# Nanobody substitutions against an Erysipelotrichales helix-turn-helix protein

A helical phenylalanine, flanked by a histidine and an isoleucine, marks the site addressed here on a DNA-binding helix-turn-helix protein from Erysipelotrichales. The binder is a nanobody, numbered sequentially along its chain. All structures are models, and every effect on binding is predicted from them rather than measured.

Target sequence: MESNKSTRIRPIPYDKEDKELLKEMGKKINRLRVEKNLTQNELANMAGVHKNFICIIENGVQNPSLLSLYHIIRVLDTSLYEFFGGIYGK

Starting nanobody: QVQLQESGGGLVQPGGSLRLSCAASGSISGLNTMGWYRQAPGKQRELVAAINLNGVTFYADSVKGRFTISRDNAKNTVYLQMNSLKPEDTAVYYCTAFSQAANTLYWGQGTQVTVSS

The predicted pose of the binder on its target:
Amino acid sequence: MESNKSTRIRPIPYDKEDKELLKEMGKKINRLRVEKNLTQNELANMAGVHKNFICIIENGVQNPSLLSLYHIIRVLDTSLYEFFGGIYGK
Amino acid sequence: QVQLQESGGGLVQPGGSLRLSCAASGSISGLNTMGWYRQAPGKQRELVAAINLNGVTFYADSVKGRFTISRDNAKNTVYLQMNSLKPEDTAVYYCTAFSQAANTLYWGQGTQVTVSS
């Protein structure tokens, strides 16, 4: 009656474009934050995330959830449309 | 909660090598990016290297080409291979693991790395 194992989800390898997207997103978040004279800690507090989350996002290693990204960019006075307009190429 | 256990620190001569390991246990299903910070005496903690579930890596400029981060997702363990060690690498090294779902960064207790003649 009892299930022996949970379903395991294996991470899909990121391709070159996936990695570049994370790097470009991080660069843009860093630029916008610096333009607003915010520290990583200040941005994190305002966006409701941990300060080290900002650090690993800006360095292009963390894939943020959509909602986490949304909260961050709202603090940076931009929209999802404006934010991605210069990164994704569309 | 998540517990992180580091191992592999110690005393080594300049030019030597060490390999740090860090195993995560507890409520680990939400973990994504793992990494290593270090703190030298009198300095702030700095991110040394990080790696996400999908193999994307980051290295601080001061360690590029000398340190290699890797992970075994099945064991929830991250490794830091440290080669060509310099006295400037002397610090307490902290393993970290981030849970986006919990919005929490977990920290190990740290392992001392000392590089001296």

Substitutions always refer to the nanobody. Each mutant is built on and compared with the working design, the best so far.

## 1. Thr33Ser and Phe98Ile

This pair is disfavored by the calculation. In the working design, Thr33 of CDR1 packs against target Ile56 and Val61 and hydrogen-bonds to Gln62, while Phe98 of CDR3 meets target Phe53, Ile56 and Gln62. The mutant has no reliable pose. Losing a methyl group and an aromatic ring may loosen this patch, but their effects cannot be separated.

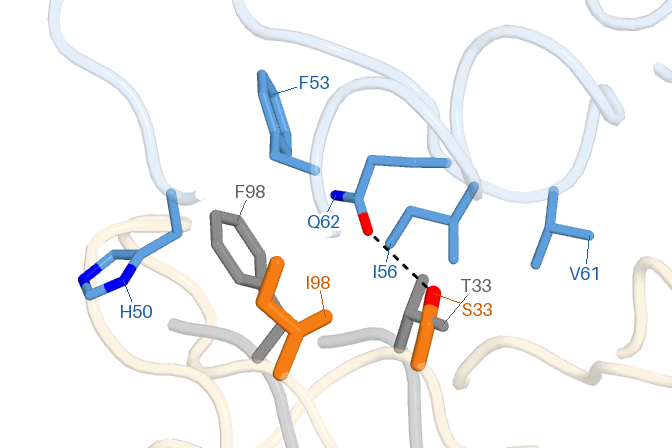
Thr33Ser and Phe98Ile near target Phe53, Ile56, Val61 and Gln62, with old side chains gray, new ones orange and target residues blue. In every panel, a dashed line is a polar contact in that particular model; the description keeps to bonds found in a majority of the models.

## 2. Thr33Ile and Phe58Glu

Predicted affinity decreases, and the model cannot place the mutant with confidence. Isoleucine lacks the hydroxyl that Thr33 offers target Gln62, and glutamate puts a charge where Phe58 of CDR2 rested on target Asn59. Either could be responsible.

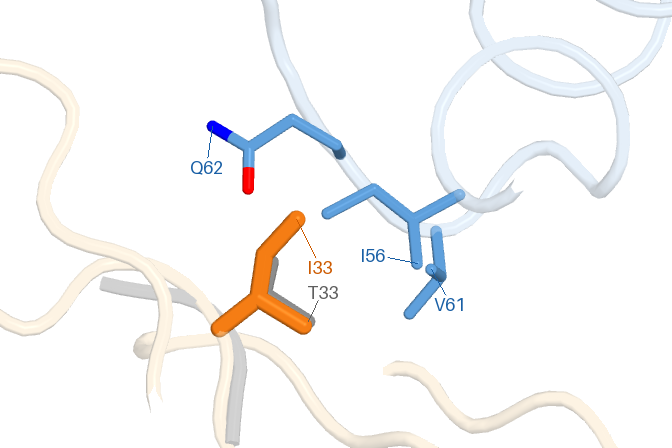
Thr33Ile laid onto the earlier pose, beside target Ile56, Val61 and Gln62.

## 3. Thr33Gln and Asn54Val

The calculation disfavors this combination. Asn54 of CDR2 packs on target Tyr14 and hydrogen-bonds to it and to the Ile12 backbone, bonds a valine side chain cannot make. Glutamine may also be too long for position 33, although no dependable pose is available to check this.

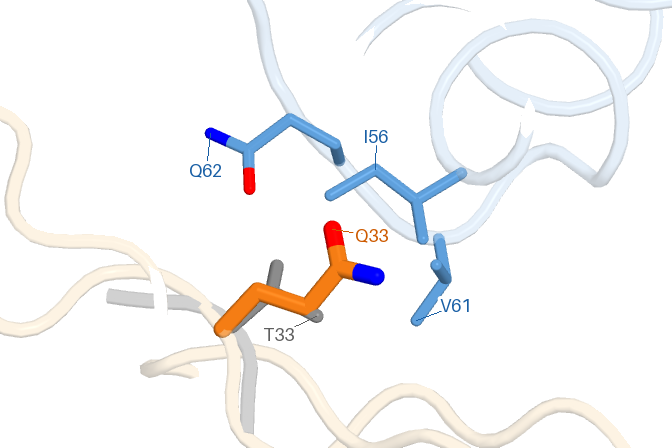
Thr33Gln laid onto the earlier pose, with target Ile56, Val61 and Gln62.

## 4. Gln100Glu

Predicted affinity increases, and this mutant becomes the working design. Gln100 of CDR3 packs against target Phe53, Pro64 and Ser65 and hydrogen-bonds to the Ser65 backbone. Glutamate keeps these contacts and adds bonds to the side chains of Ser65 and Ser68. A carboxylate is a strong acceptor for serine hydroxyls, which plausibly explains the gain. Nanobody Phe98 and Asn103 also gain packing against target His50.

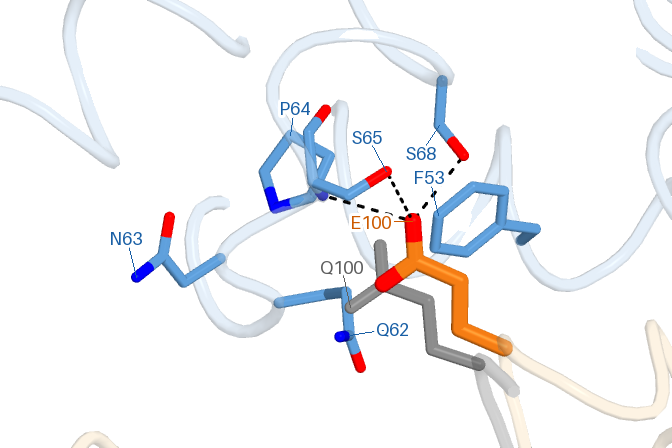
Gln100Glu among target Phe53, Pro64, Ser65 and Ser68.

## 5. Asn54Ser

Serine is disfavored by the calculation. It retains the bond to the target Ile12 backbone and the packing on Tyr14, but loses the hydrogen bond to Tyr14. The shorter side chain apparently cannot bridge these partners as asparagine does.

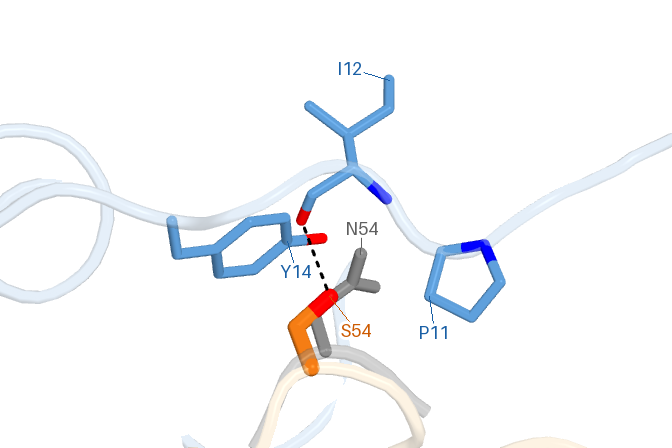
Asn54Ser beside target Pro11, Ile12 and Tyr14.

## 6. Asn54Gln and Glu100Asn

Predicted affinity decreases sharply, and no reliable pose emerges. Glutamine extends the amide that bonded to target Ile12 and Tyr14, while asparagine shortens and neutralizes the group that reached target Ser65 and Ser68. Both polar networks may be disturbed.

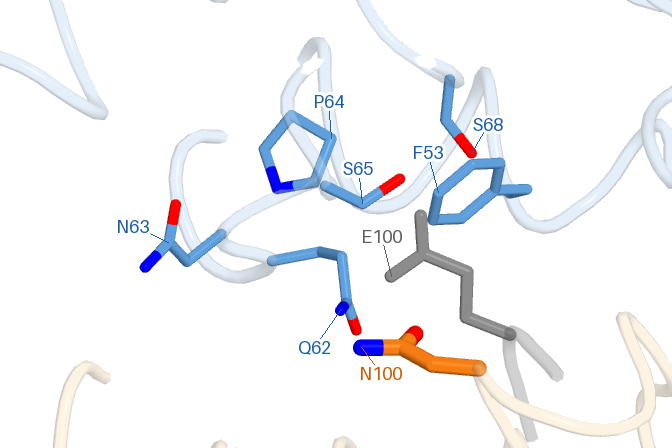
Glu100Asn laid onto the earlier pose, near target Phe53, Ser65 and Ser68.

## 7. Phe98Gln

The calculation strongly disfavors this substitution. Phe98 lies against target His50, Phe53 and Ile56, a largely aromatic and aliphatic surface. Glutamine leaves the pose uncertain, suggesting that a flexible polar chain cannot replace the broad hydrophobic ring.

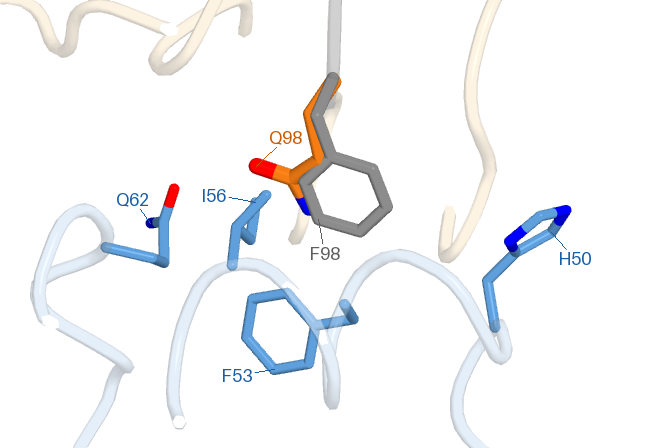
Phe98Gln facing target His50, Phe53, Ile56 and Gln62.

## 8. Phe58Ile and Glu100Gly

A large decrease in predicted affinity follows, without a trustworthy pose. Glycine removes the whole side chain that packed on target Phe53 and bonded to Ser65 and Ser68. That is a plausible cause, but the simultaneous loss of the ring against target Asn59 may contribute.

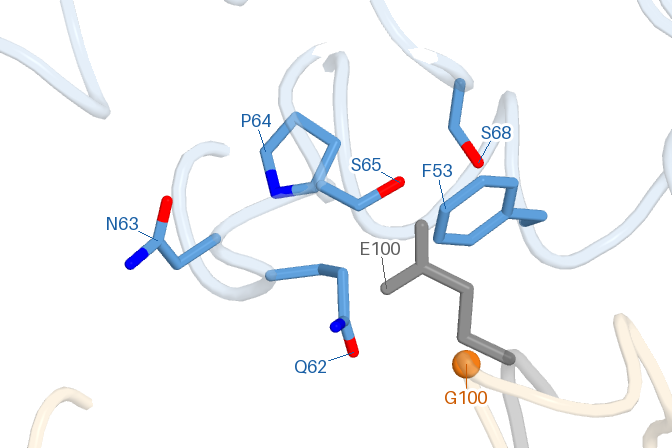
Glu100Gly laid onto the earlier pose, near target Phe53, Pro64, Ser65 and Ser68.

## 9. Gly30Ser and Leu105Met

This pair is favored by the calculation, and both substitutions enter the working design. Position 30 in CDR1 makes no stable target contact before or after, and Met105 in CDR3 packs on target Asn52 just as leucine did. Serine could restrain its loop, or flexible methionine could fit more easily, but the contacts do not explain the gain.

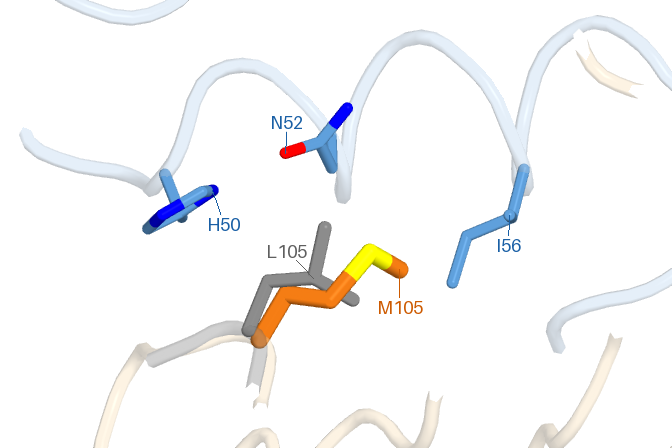
Leu105Met beside target His50, Asn52 and Ile56.

## 10. Ser29Phe

Predicted affinity decreases markedly. Neither side chain at this CDR1 position touches the target consistently, and the only new contact is between nanobody Val56 and target Leu22. The contacts leave the loss unexplained, although a bulky ring might disturb the loop's shape.

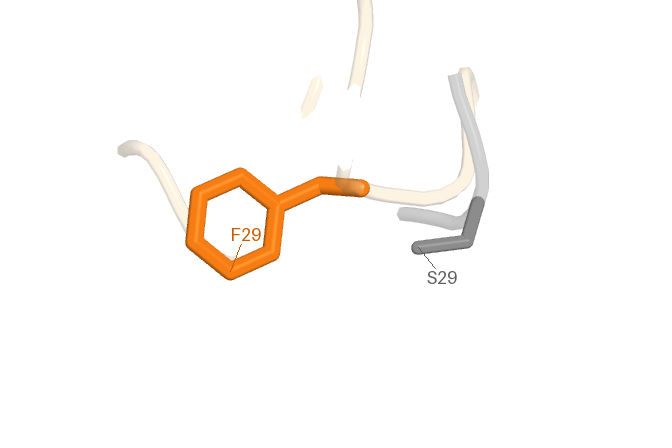
Ser29Phe, with no target residue close enough to be drawn.

## 11. Ser29Phe and Asn54Ser

Together these are strongly disfavored by the calculation. Phe29 again finds no steady partner, and Ser54 packs on target Tyr14 but now hydrogen-bonds to neither it nor Ile12. The result agrees with the effect of each substitution alone.

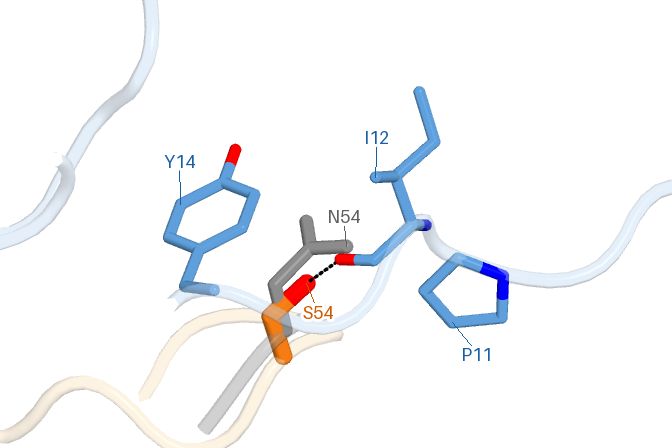
Asn54Ser in the double mutant, next to target Pro11, Ile12 and Tyr14.

## 12. Thr33Val and Asn54Gly

Here predicted affinity decreases steeply. Valine resembles threonine in shape and packs on target Ile56, Val61 and Gln62, but cannot hydrogen-bond to Gln62. Gly54 only grazes target Tyr14. Elsewhere, nanobody Leu47 and Val56 lose target Cys55 and Val61, respectively, while nanobody Phe58 gains Val61 and Glu100 bonds to Gln62. This rearrangement apparently fails to offset the polar contacts lost at the substituted positions.

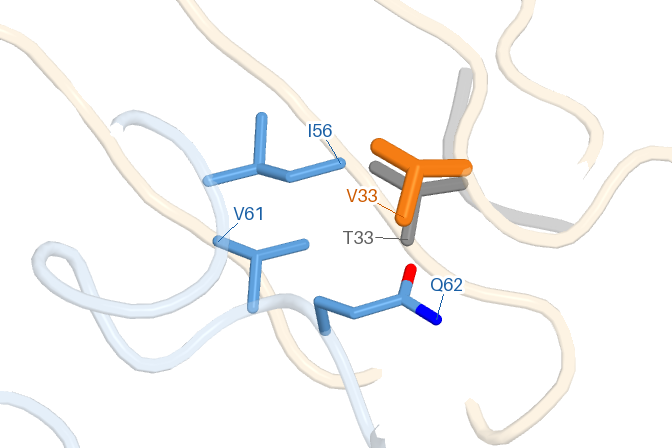
Thr33Val against target Ile56, Val61 and Gln62.

## 13. Asn54Asp and Phe58Tyr

The calculation disfavors this mutant. Tyr58 packs on target Asn59 as phenylalanine did. Asp54 keeps its packing and hydrogen bond with target Tyr14 but loses the Ile12 backbone, perhaps because a carboxylate cannot donate to a carbonyl. An effect of the tyrosine cannot be excluded.

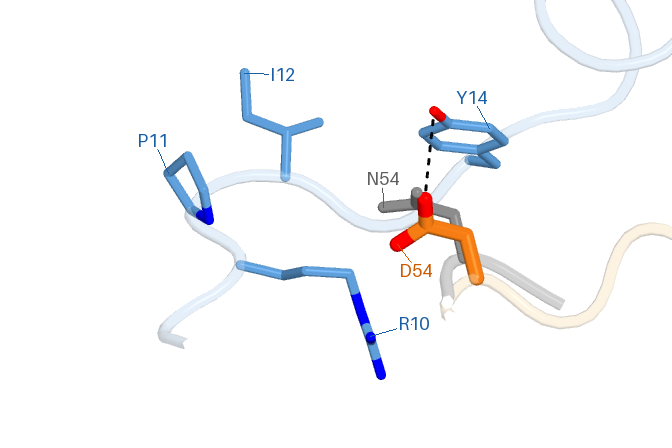
Asn54Asp near target Arg10, Pro11, Ile12 and Tyr14.

## 14. Ile28Thr and Val56Ala

Predicted affinity increases, and the working design takes up both substitutions. Position 28 in CDR1 has no lasting target contact with either residue. Val56 of CDR2 packed on target Tyr14, Lys19 and Val61, whereas alanine only brushes these, along with Leu22 and Gly60. Nanobody Met105 gains contact with target Ile56. A smaller residue may let the nanobody settle better, but neither substitution is tested alone.

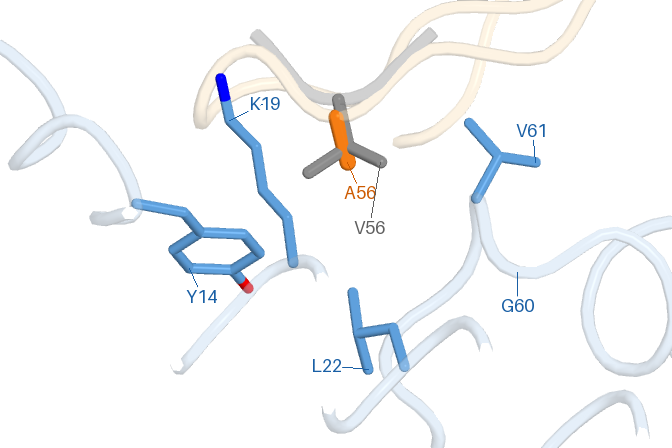
Val56Ala among target Tyr14, Lys19, Leu22, Gly60 and Val61.

## 15. Leu53Ile

Predicted affinity is essentially unchanged, and the working design keeps leucine. Both isomers pack on target Pro11, so this CDR2 position seems indifferent to where the side chain branches.

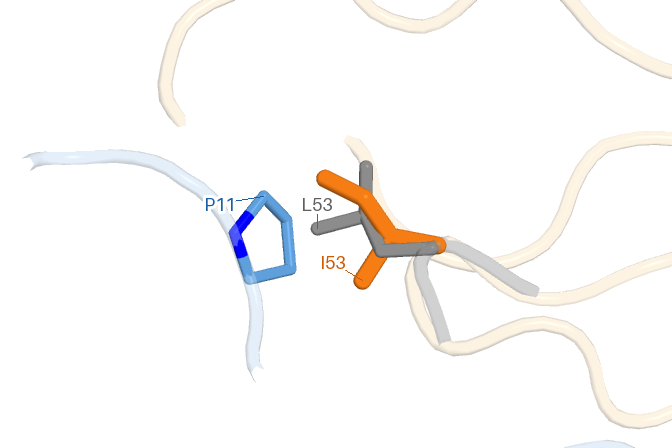
Leu53Ile against target Pro11.

## 16. Ala50Tyr

Tyrosine is heavily disfavored by the calculation. Ala50 of CDR2 touches target Val61, and the larger ring also reaches target Cys55 and Ile56. However, nanobody Thr33, Leu47 and Met105 lose their packing on target Val61, Cys55 and Ile56, respectively. The ring appears to displace its neighbors from the very surface it covers.

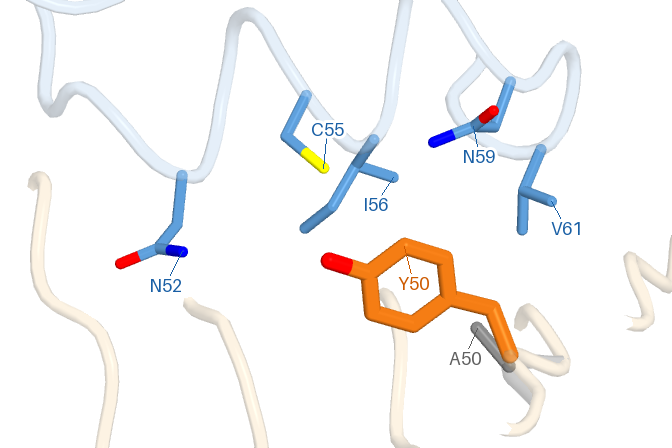
Ala50Tyr beside target Cys55, Ile56 and Val61.

## The resulting design

The best design is mutant 14, which carries Ile28Thr, Gly30Ser, Val56Ala, Gln100Glu and Leu105Met. Its predicted affinity is far higher than that of the starting nanobody, and its modelled interface is moderately confident.

Final nanobody: QVQLQESGGGLVQPGGSLRLSCAASGSTSSLNTMGWYRQAPGKQRELVAAINLNGATFYADSVKGRFTISRDNAKNTVYLQMNSLKPEDTAVYYCTAFSEAANTMYWGQGTQVTVSS

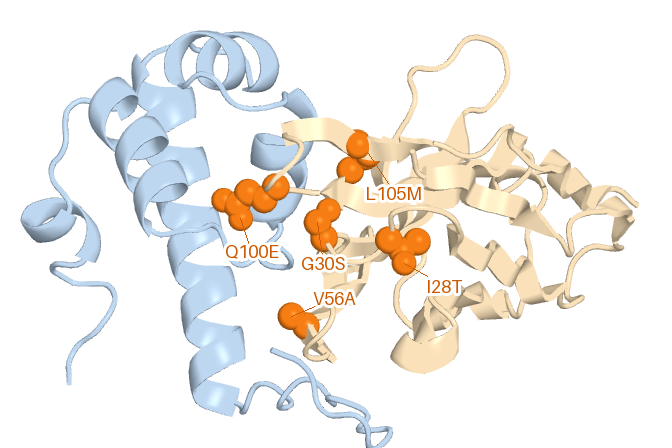
The final complex, with the target pale blue, the nanobody pale orange and side chains that differ from the start as orange spheres.

## What the target asks of a binder

The predictions favor hydrophobic packing combined with well-placed polar groups. In CDR3, they favor the ring of Phe98 against target His50, Phe53 and Ile56, and the carboxylate of Glu100 toward target Ser65 and Ser68. In CDR2, they favor Asn54, whose amide bridges target Ile12 and Tyr14, with leucine or isoleucine at 53 against target Pro11.

Around target Ile56 and Val61, compact residues are preferred: alanine at nanobody position 50 and, on evidence from paired substitutions only, threonine at 33, which also bonds to target Gln62. Support for nanobody Ala56, Met105, Thr28 and Ser30 likewise comes from pairs, and Phe58 is never changed alone.

The calculation argues against a polar replacement for nanobody Phe98, shortening Asn54 or Glu100, and bulky rings at 50 or 29, even though position 29 makes no steady contact with the target.